# Fitting a nanobody to a surface of mixed chemistry

How do you grip a surface where greasy side chains sit among amides and charges? Covering hydrocarbon is favorable, but every polar group buried with it loses water and needs a new partner. That is the problem at this site, formed by helices and loops on an HD domain-containing protein from Bacillota.

Target sequence: MGFVRIKQFISAITSKLTSADKEFISKYLNKQEQNLFYQMDLPTQKHCLNTAYTCLELINGNPELDKKILLKSALLHDCGKKAGELKTWHRVVIVLTNKLCPNLNRYFQRKGRYMEKGTLTRAFYVQSIHSKRGANFADQLNINDAVVQLIKHHHSRYCINKMELQILQQADSLN

Starting nanobody: EVQLVESGGGLVQAGGSLRLSCVASGITISDDMLAWYRQPPGNERDWVATIAPYGTFYADSVKGRFTVSRDNAKNTLYLQMNSLEPEDTATYYCWDATNRIWGQGTLVTVSS

Folding the sequences together gives this model.
């Protein structure tokens, strides 16, 4: 059962973007923002896109949510993970290590800071910093501060008390 | 087998109070993002209130009058509705955003 779910997950995140997917992305991201989105590898692009689709569903007619802010944040929330820094099997190992041995996870995160791009140990480091690095990328593009803050804090528990952040975090966990 | 069941609706005079309950079965809702929506007669569903792991949120039209809460031991979401107005007349639905499940709804009628 667990291997079938892992296999289905990997297959879903490595499939190509459809034309409808690209239309959705172009609706909410301008050209510079799209460049930031497409710098991520395909599995990360699929994850962010599916998170955005889930956010759209979770808005569910709620007028208090800023749809444009939320969807842009969802599309870009992992933009701190550049292509070539995280392989699909790295993600599986990182998730398992964090779940089974958190102290080892933290050790690899520290050690990976100095490791070559594309290595497993480097991937632990990239995973640990991606929120802040992504927020810096967005800030450098002069993206709306509300989006920058959502990207920065999408793994934070209590940093800001905004409904958009909790929706983003929920959508992220579902994908 | 998994379902959300609302109760506590009924007829109440303007200015009155009601407490709605939404009992979950087949799932545990203790850490879920949960919401109340309402559908006035002949209208679209409107968002009312949300309880998330780290906060509660209210539509402007009900802020200060309604309180959303949950009881994890009873696996139940509540909506305390005070100072009811005829405009609050609607079918009230609970929604588990985490599991993407709607309840069947409970009718609240507020008479003048």
């Amino acid at each position: 059962m667990g291997f079938v779910r892992i296999k289905q997950f990997i297959s879903a995140i490595t499939s190509k973007l459809t034309s409808a997917d690209k239309e959705f992305i172009s609706k909410y991201l301008n050209k510079q923002e799209q460049n930031l989105f497409y710098q991520m590898d395909l599995p990360t692009q699929k994850h962010c896109l599916n998170t955005a689709y889930t956010c759209l569903e979770l808005i569910n007619g709620n007028p208090e949510l800023d749809k444009k802010i939320l969807l842009k944040s969802a599309l870009l929330h992992d933009c701190g993970k550049k292509a070539g820094e995280l392989k699909t099997w790295h993600r599986v190992v990182i998730v398992l290590t964090n779940k089974l041995c958190p102290n080892l996870n933290r050790y690899f995160q520290r050690k990976g800071r100095y490791m070559e791009k594309g290595t497993l140990t480097r991937a632990f480091y990239v995973q640990s910093i991606h929120s802040k690095r992504g927020a810096n990328f967005a800030d450098q593009l002069n993206i709306n501060d509300a989006v920058v803050q959502l990207i920065k804090h999408h793994h934070s528990r209590y940093c800001i008390n905004k409904m958009e952040l909790q929706i983003l975090q929920q959508a992220d966990s579902l994908n | 087998e998994v379902q959300l069941v609302e109760s506590g609706g009924g007829l109440v005079q303007a200015g009155g109070s009601l407490r709605l309950s939404c009992v979950a079965s087949g799932i545990t809702i203790s850490d879920d993002m949960l919401a109340w929506y309402r559908q006035p007669p002949g209208n679209e569903r409107d968002w009312v209130a949300t309880i998330a792991p780290y906060g509660t949120f209210y539509a402007d039209s009900v802020k200060g009058r309604f309180t959303v809460s949950r009881d994890n031991a009873k696996n139940t979401l509540y909506l305390q509705m005070n100072s009811l107005e005829p405009e609050d007349t609607a079918t009230y639905y609970c929604w588990d955003a985490t599991n993407r499940i709607w309840g069947q709804g409970t009718l609240v009628t507020v008479s003048s």

All structures here, and all verdicts on binding, are computed rather than measured. Each trial mutates the best design so far, called the parent. Numbering runs sequentially along each chain, with no antibody scheme, and residues belong to the binder unless marked as the target's.

## Trial 1: p.Pro53Gly and p.Phe57Asn

For p.Pro53Gly with p.Phe57Asn, the predicted call is far worse. In the parent's CDR2, Pro53 only grazes target Gln166, while Phe57 lies against target Lys162, Met163 and Gln166. The variant cannot be placed reliably on the target. Losing an aromatic surface could be responsible, as could loosening the loop with glycine.

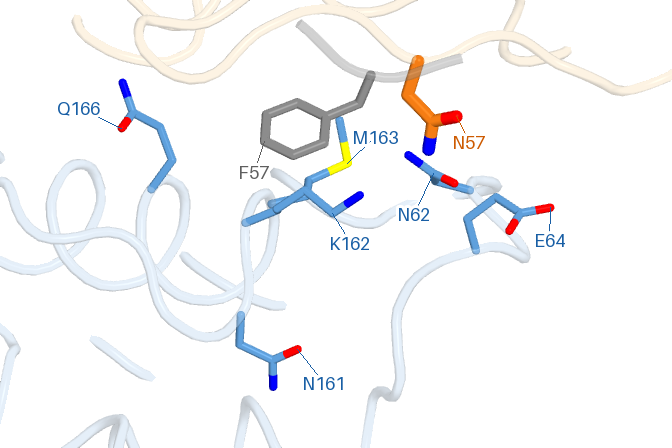
The site of p.Phe57Asn, with the old side chain gray, the new one orange, and target residues including Lys162, Met163 and Gln166 blue. These views use one predicted model apiece and draw its polar contacts as dashes; a bond that most other predictions lack is treated as absent in the text.

## Trial 2: p.Tyr54Asn and p.Thr98Ala

With p.Tyr54Asn and p.Thr98Ala, predicted affinity rises above the parent's. In CDR2, Tyr54 hydrogen-bonds to target Arg157; the shorter Asn54 bonds instead to target Gln169 and the backbone of target Tyr158. In CDR3, Ala98 gives up threonine's hydrogen bond to target Gln170. The compact amide may suit this polar patch, or position 98 may prefer less bulk. Both mutations carry forward.

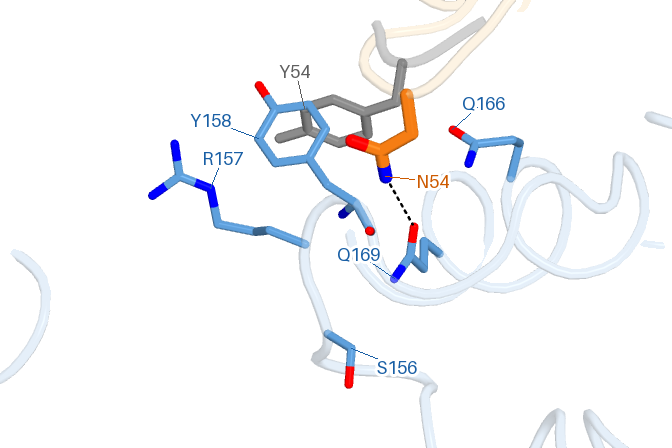
A view of p.Tyr54Asn with target Arg157, Tyr158, Gln166 and Gln169.

## Trial 3: p.Met33Arg

Basically, p.Met33Arg pushes predicted binding downward. Met33, in CDR1, rests on target Gln166 and Ile167. Arginine instead forms a salt bridge with target Glu57, and the nanobody docks differently. A charged group probably fits poorly where methionine covers an isoleucine, and the new ion pair does not appear to compensate.

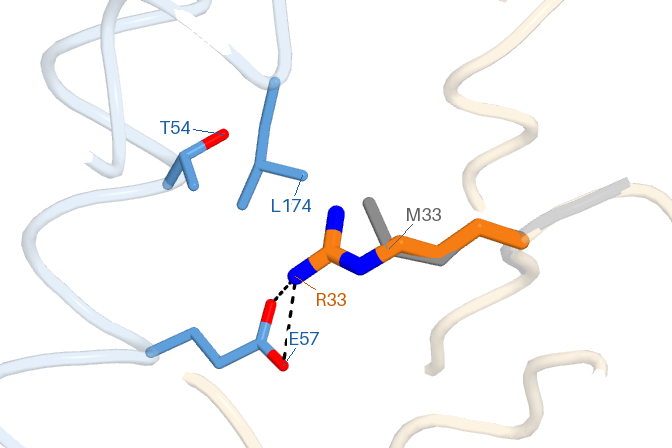
The p.Met33Arg mutation near target Thr54, Glu57 and Leu174, with the parent overlaid on the variant's pose.

## Trial 4: p.Ala52Leu and p.Pro53Ala

With p.Ala52Leu and p.Pro53Ala, the nanobody is predicted to rank below the parent as a binder. Leu52 meets target Gln166 just as alanine does, and Ala53 makes no lasting contact. Meanwhile, Met33 and Asn54 stop packing against target Gln166, and Arg100 against target Glu57. The larger leucine may prop its neighbors away from the surface.

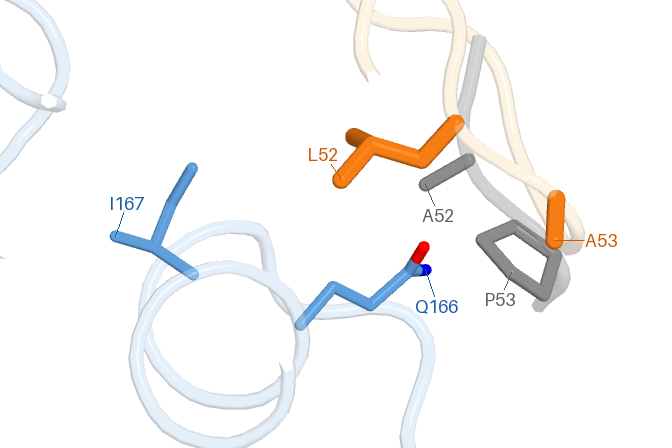
Both p.Ala52Leu and p.Pro53Ala beside target Gln166 and Ile167.

## Trial 5: p.Pro53Val and p.Phe57Leu

Introducing p.Pro53Val and p.Phe57Leu is expected to leave binding about the same. Phe57 spans target Asn161, Lys162, Met163 and Gln166, whereas leucine keeps only the methionine. However, Val53 now leans on target Gln166, and the backbones of Val53 and Asp31 hydrogen-bond to it. Gains and losses plausibly cancel, and the parent stays.

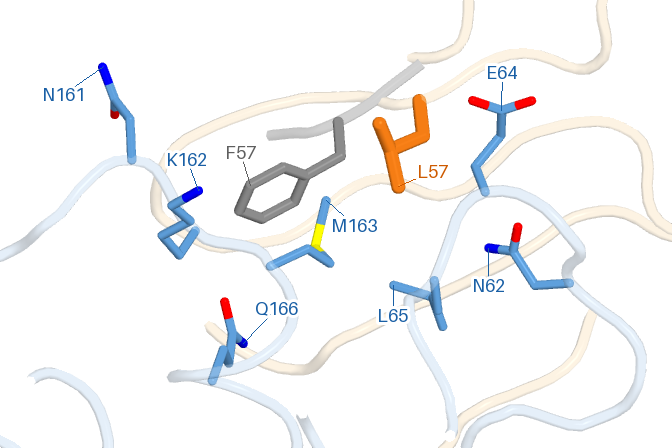
The site of p.Phe57Leu with target Asn161, Lys162, Met163 and Gln166.

## Trial 6: p.Trp95Phe and p.Arg100Thr

The p.Trp95Phe and p.Arg100Thr pair seems to hurt modelled binding badly. In the parent's CDR3, Trp95 covers target Leu58 and Asn60, and Arg100 forms a salt bridge with target Glu57. No dependable complex emerges for the variant. A smaller ring and a missing positive charge probably weaken this side of the interface, though their shares cannot be separated.

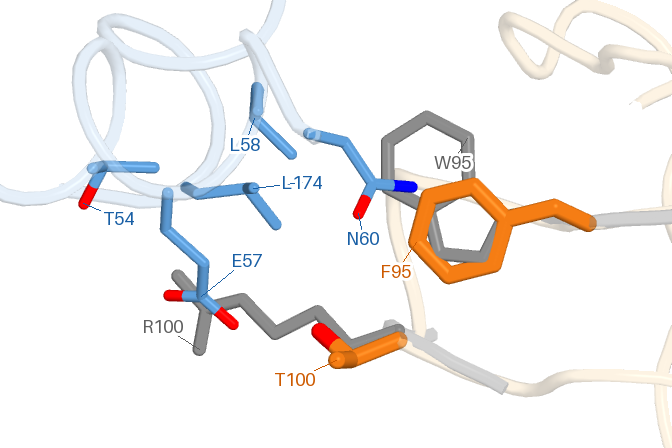
The p.Trp95Phe and p.Arg100Thr variant overlaid on the parent's pose, near target Glu57, Leu58 and Asn60.

## Trial 7: p.Pro53Tyr and p.Phe57Val

For p.Pro53Tyr with p.Phe57Val, the computed call is much worse. The variant's position is too uncertain to read contacts from. Short, branched valine may fail to cover the patch around target Met163 that Phe57 occupies, although the bulky tyrosine could also interfere.

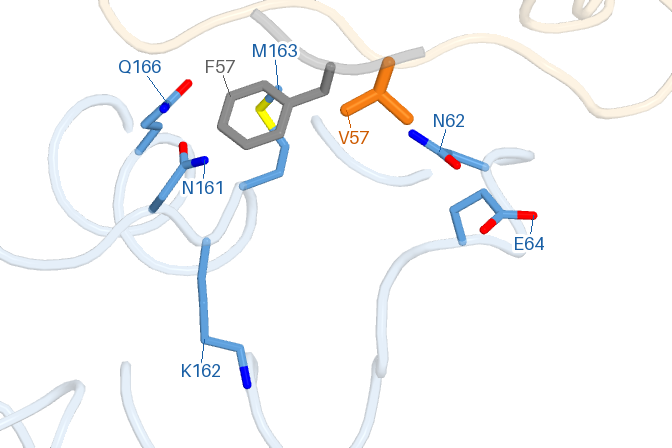
A view of p.Phe57Val with target Lys162, Met163 and Gln166.

## Trial 8: p.Pro53Arg

The p.Pro53Arg variant's affinity is predicted to climb above the parent's. Proline brushes target Tyr158 and Gln166, and arginine makes similarly light contact with target Arg157 and Gln166. Elsewhere, the Met33 backbone gains a hydrogen bond to target Gln170. Arginine's own contacts explain little, so a subtle adjustment of the loop may be involved. Arg53 joins the parent.

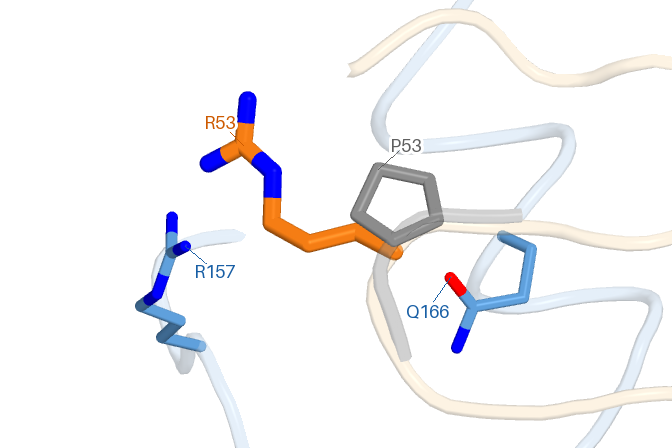
The p.Pro53Arg mutation beside target Arg157 and Gln166.

## Trial 9: p.Tyr58His and p.Ala98Leu

Together, p.Tyr58His and p.Ala98Leu push predicted binding sharply downward. Either residue at CDR2 position 58 only skims target Glu64. Leu98 presses on target Leu174, which alanine scarcely reaches, while the bond from Met33 to target Gln170 disappears. Leucine may crowd the helix, or histidine may unsettle CDR2; the contacts do not explain so large a drop.

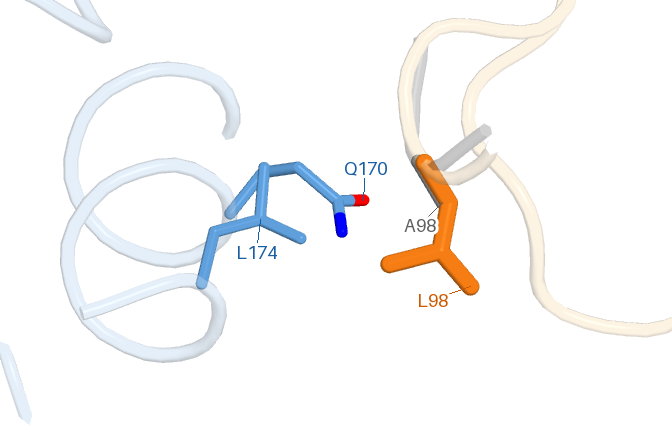
The site of p.Ala98Leu with target Gln170 and Leu174.

## Trial 10: p.Gly55Leu and p.Phe57Leu

With p.Gly55Leu and p.Phe57Leu, the design is expected to rank far below the parent. Gly55 sits at the edge of contact with target Asn161, near the patch under Phe57, and the variant finds no convincing placement. Leu57 is tolerated alongside Val53 in trial 5, so suspicion falls on losing glycine, which permits unusual backbone angles. The different background leaves that unproven.

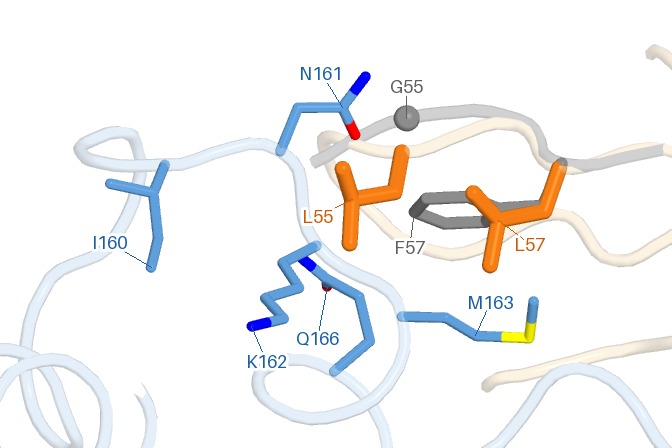
The p.Gly55Leu and p.Phe57Leu variant overlaid on the parent's pose, near target Ile160, Asn161 and Met163.

## Trial 11: p.Asn54Tyr and p.Ala98Thr

Introducing p.Asn54Tyr and p.Ala98Thr is predicted to lower binding. In this parent, Asn54 hydrogen-bonds to the backbone of target Arg157. Tyr54 bonds to that arginine too and packs against target Arg157, Ile160 and Gln166, while Thr98 bonds to target Gln170 as Met33 lets go of it. This reversal agrees with trial 2: extra contacts may not repay the cost of fitting and dehydrating larger side chains.

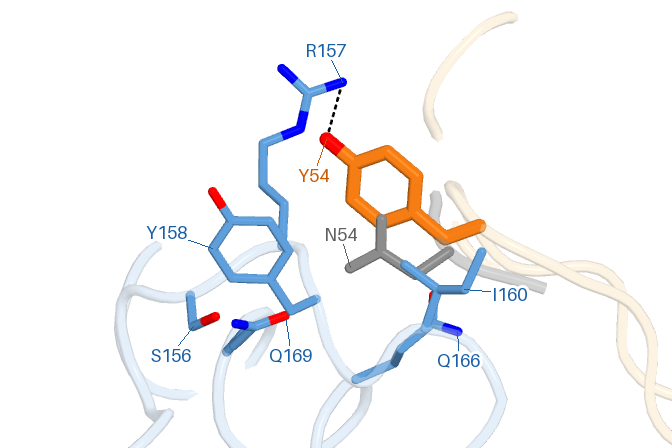
A view of p.Asn54Tyr with target Arg157, Ile160 and Gln166.

## Trial 12: p.Ala98Asp

The p.Ala98Asp mutation seems to hurt computed binding. Aspartate turns alanine's glancing contacts into a hydrogen bond with target Gln170 and packing against target Leu174, and Met33 again loses its backbone bond. A charge beside leucine is probably costly. Since variants carrying threonine or leucine here also fare worse, size may be the common problem.

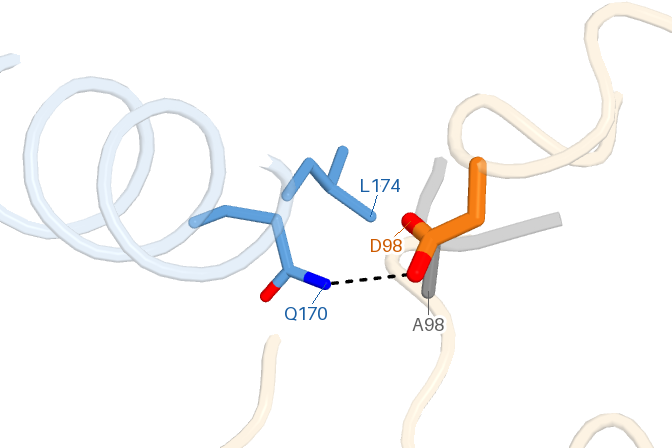
The p.Ala98Asp mutation beside target Gln170 and Leu174.

## Trial 13: p.Asp31Asn and p.Ala97Leu

For p.Asp31Asn with p.Ala97Leu, the predicted call is better. In CDR3, Leu97 settles against target Leu58, which alanine hardly reaches, while CDR1 position 31 has no stable contact before or after. Added hydrophobic burial is the likelier cause, though removing a charge could contribute. The Arg53 backbone gains a bond to target Gln166, and Met33 loses its bond to target Gln170, so that one appears dispensable. Both mutations are kept.

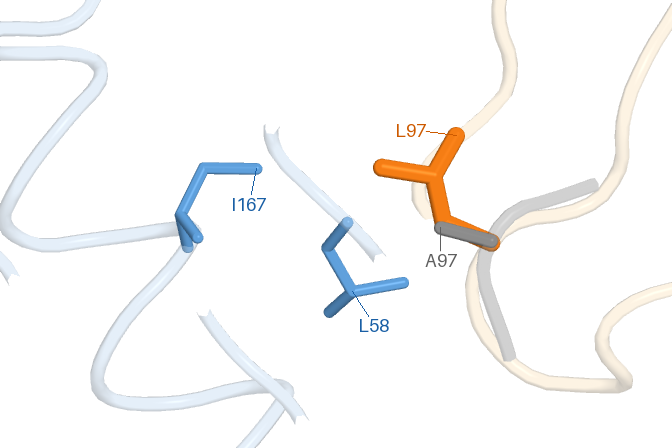
The site of p.Ala97Leu with target Leu58 and Ile167.

## Trial 14: p.Thr50Asp and p.Leu97Met

With p.Thr50Asp and p.Leu97Met, modelled affinity sinks far below the parent's. In the parent, Thr50 of CDR2 lightly touches target Asn62 and Met163, and Leu97 rests on target Leu58. The variant has no trustworthy docked structure. Methionine keeps position 97 hydrophobic, so a carboxylate near target Met163 is the stronger suspect, but neither mutation is tested alone.

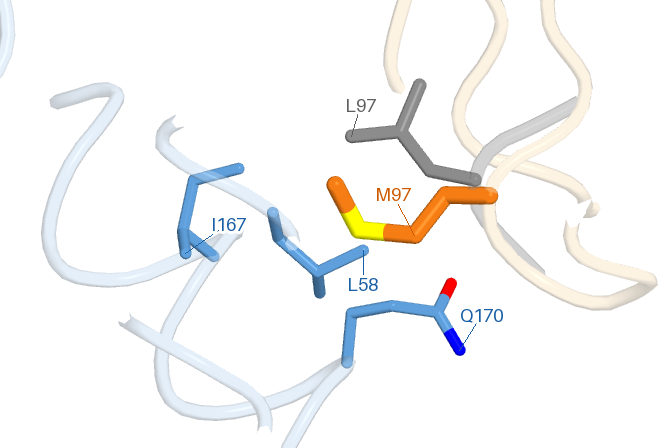
A view of p.Leu97Met, overlaid on the parent's pose, with target Leu58, Ile167 and Gln170.

## Trial 15: p.Arg53Leu and p.Arg100Ile

In short, p.Arg53Leu and p.Arg100Ile push predicted binding down. Position 53 loses its backbone hydrogen bond to target Gln166. Ile100 still lies against target Glu57, but cannot replace arginine's salt bridge to it or the hydrogen bond to target Thr54. Hydrocarbon seems a poor substitute for these polar interactions.

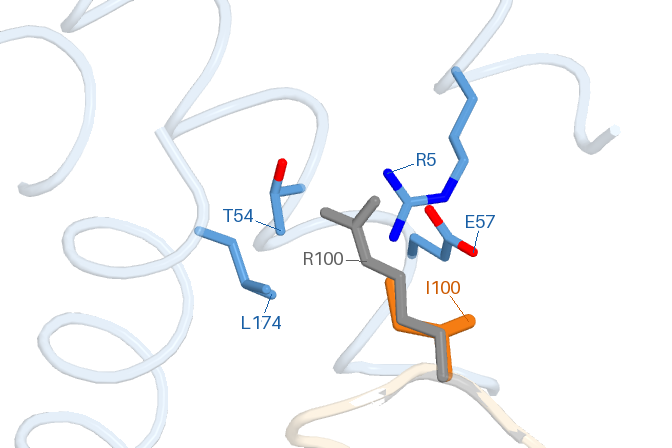
The p.Arg100Ile mutation near target Thr54, Glu57 and Leu174.

## Trial 16: p.Leu97Tyr and p.Asn99Ser

With p.Leu97Tyr and p.Asn99Ser, the nanobody is predicted to rank above the parent as a binder. Tyr97 keeps leucine's contact with target Leu58 and extends to target Ile167, while position 99 has no consistent contact in either form. Framework Tyr37 adds a hydrogen bond to target Asn60, though Arg100 loses its bond to target Thr54. A ring bridging two hydrophobic side chains plausibly explains the gain, but serine may help shape the loop. Both mutations carry forward.

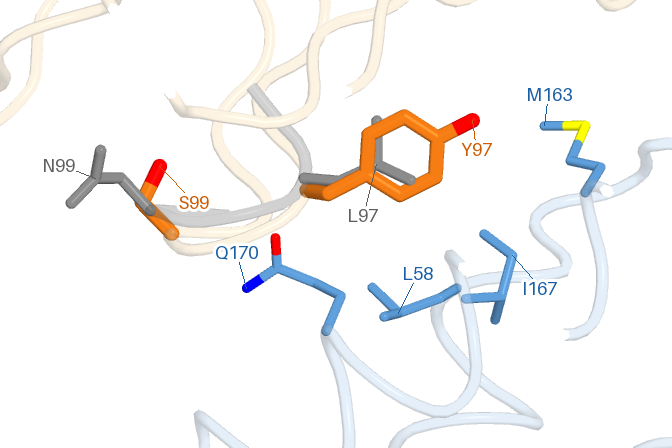
Both p.Leu97Tyr and p.Asn99Ser with target Leu58, Met163, Ile167 and Gln170.

## What this target wants

The best design comes from trial 16 and carries p.Asp31Asn, p.Pro53Arg, p.Tyr54Asn, p.Ala97Tyr, p.Thr98Ala and p.Asn99Ser. It is predicted to bind far better than the starting nanobody, with a confidently modelled interface.

Final sequence: EVQLVESGGGLVQAGGSLRLSCVASGITISNDMLAWYRQPPGNERDWVATIARNGTFYADSVKGRFTVSRDNAKNTLYLQMNSLEPEDTATYYCWDYASRIWGQGTLVTVSS

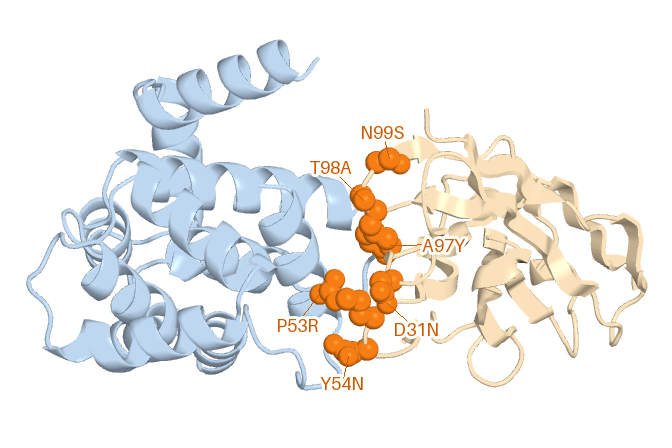
The whole complex, with the target pale blue, the binder pale orange, and side chains that differ from the start as orange spheres.

The predictions favor broad hydrophobic cover over target Leu58, Met163 and Ile167, supplied by Met33 and the rings of Trp47, Phe57, Trp95 and Tyr97. Around that core they favor matched polar partners: Arg100 for target Glu57, Tyr37 for target Asn60, and Arg53 and the Asn54 backbone, which in the final model bond to target Gln169 and Gln166 respectively.

They also favor staying small at Ala98, and probably at Ala52 and Gly55. They disfavor arginine at 33 and aspartate at 98, each tested alone. Paired mutations give weaker grounds for avoiding aspartate at 50, short side chains at 57 and loss of the charge at 100. Overall, the predictions reward added bulk where it reaches target Leu58 and Ile167, while an extra contact elsewhere is no guarantee of improvement.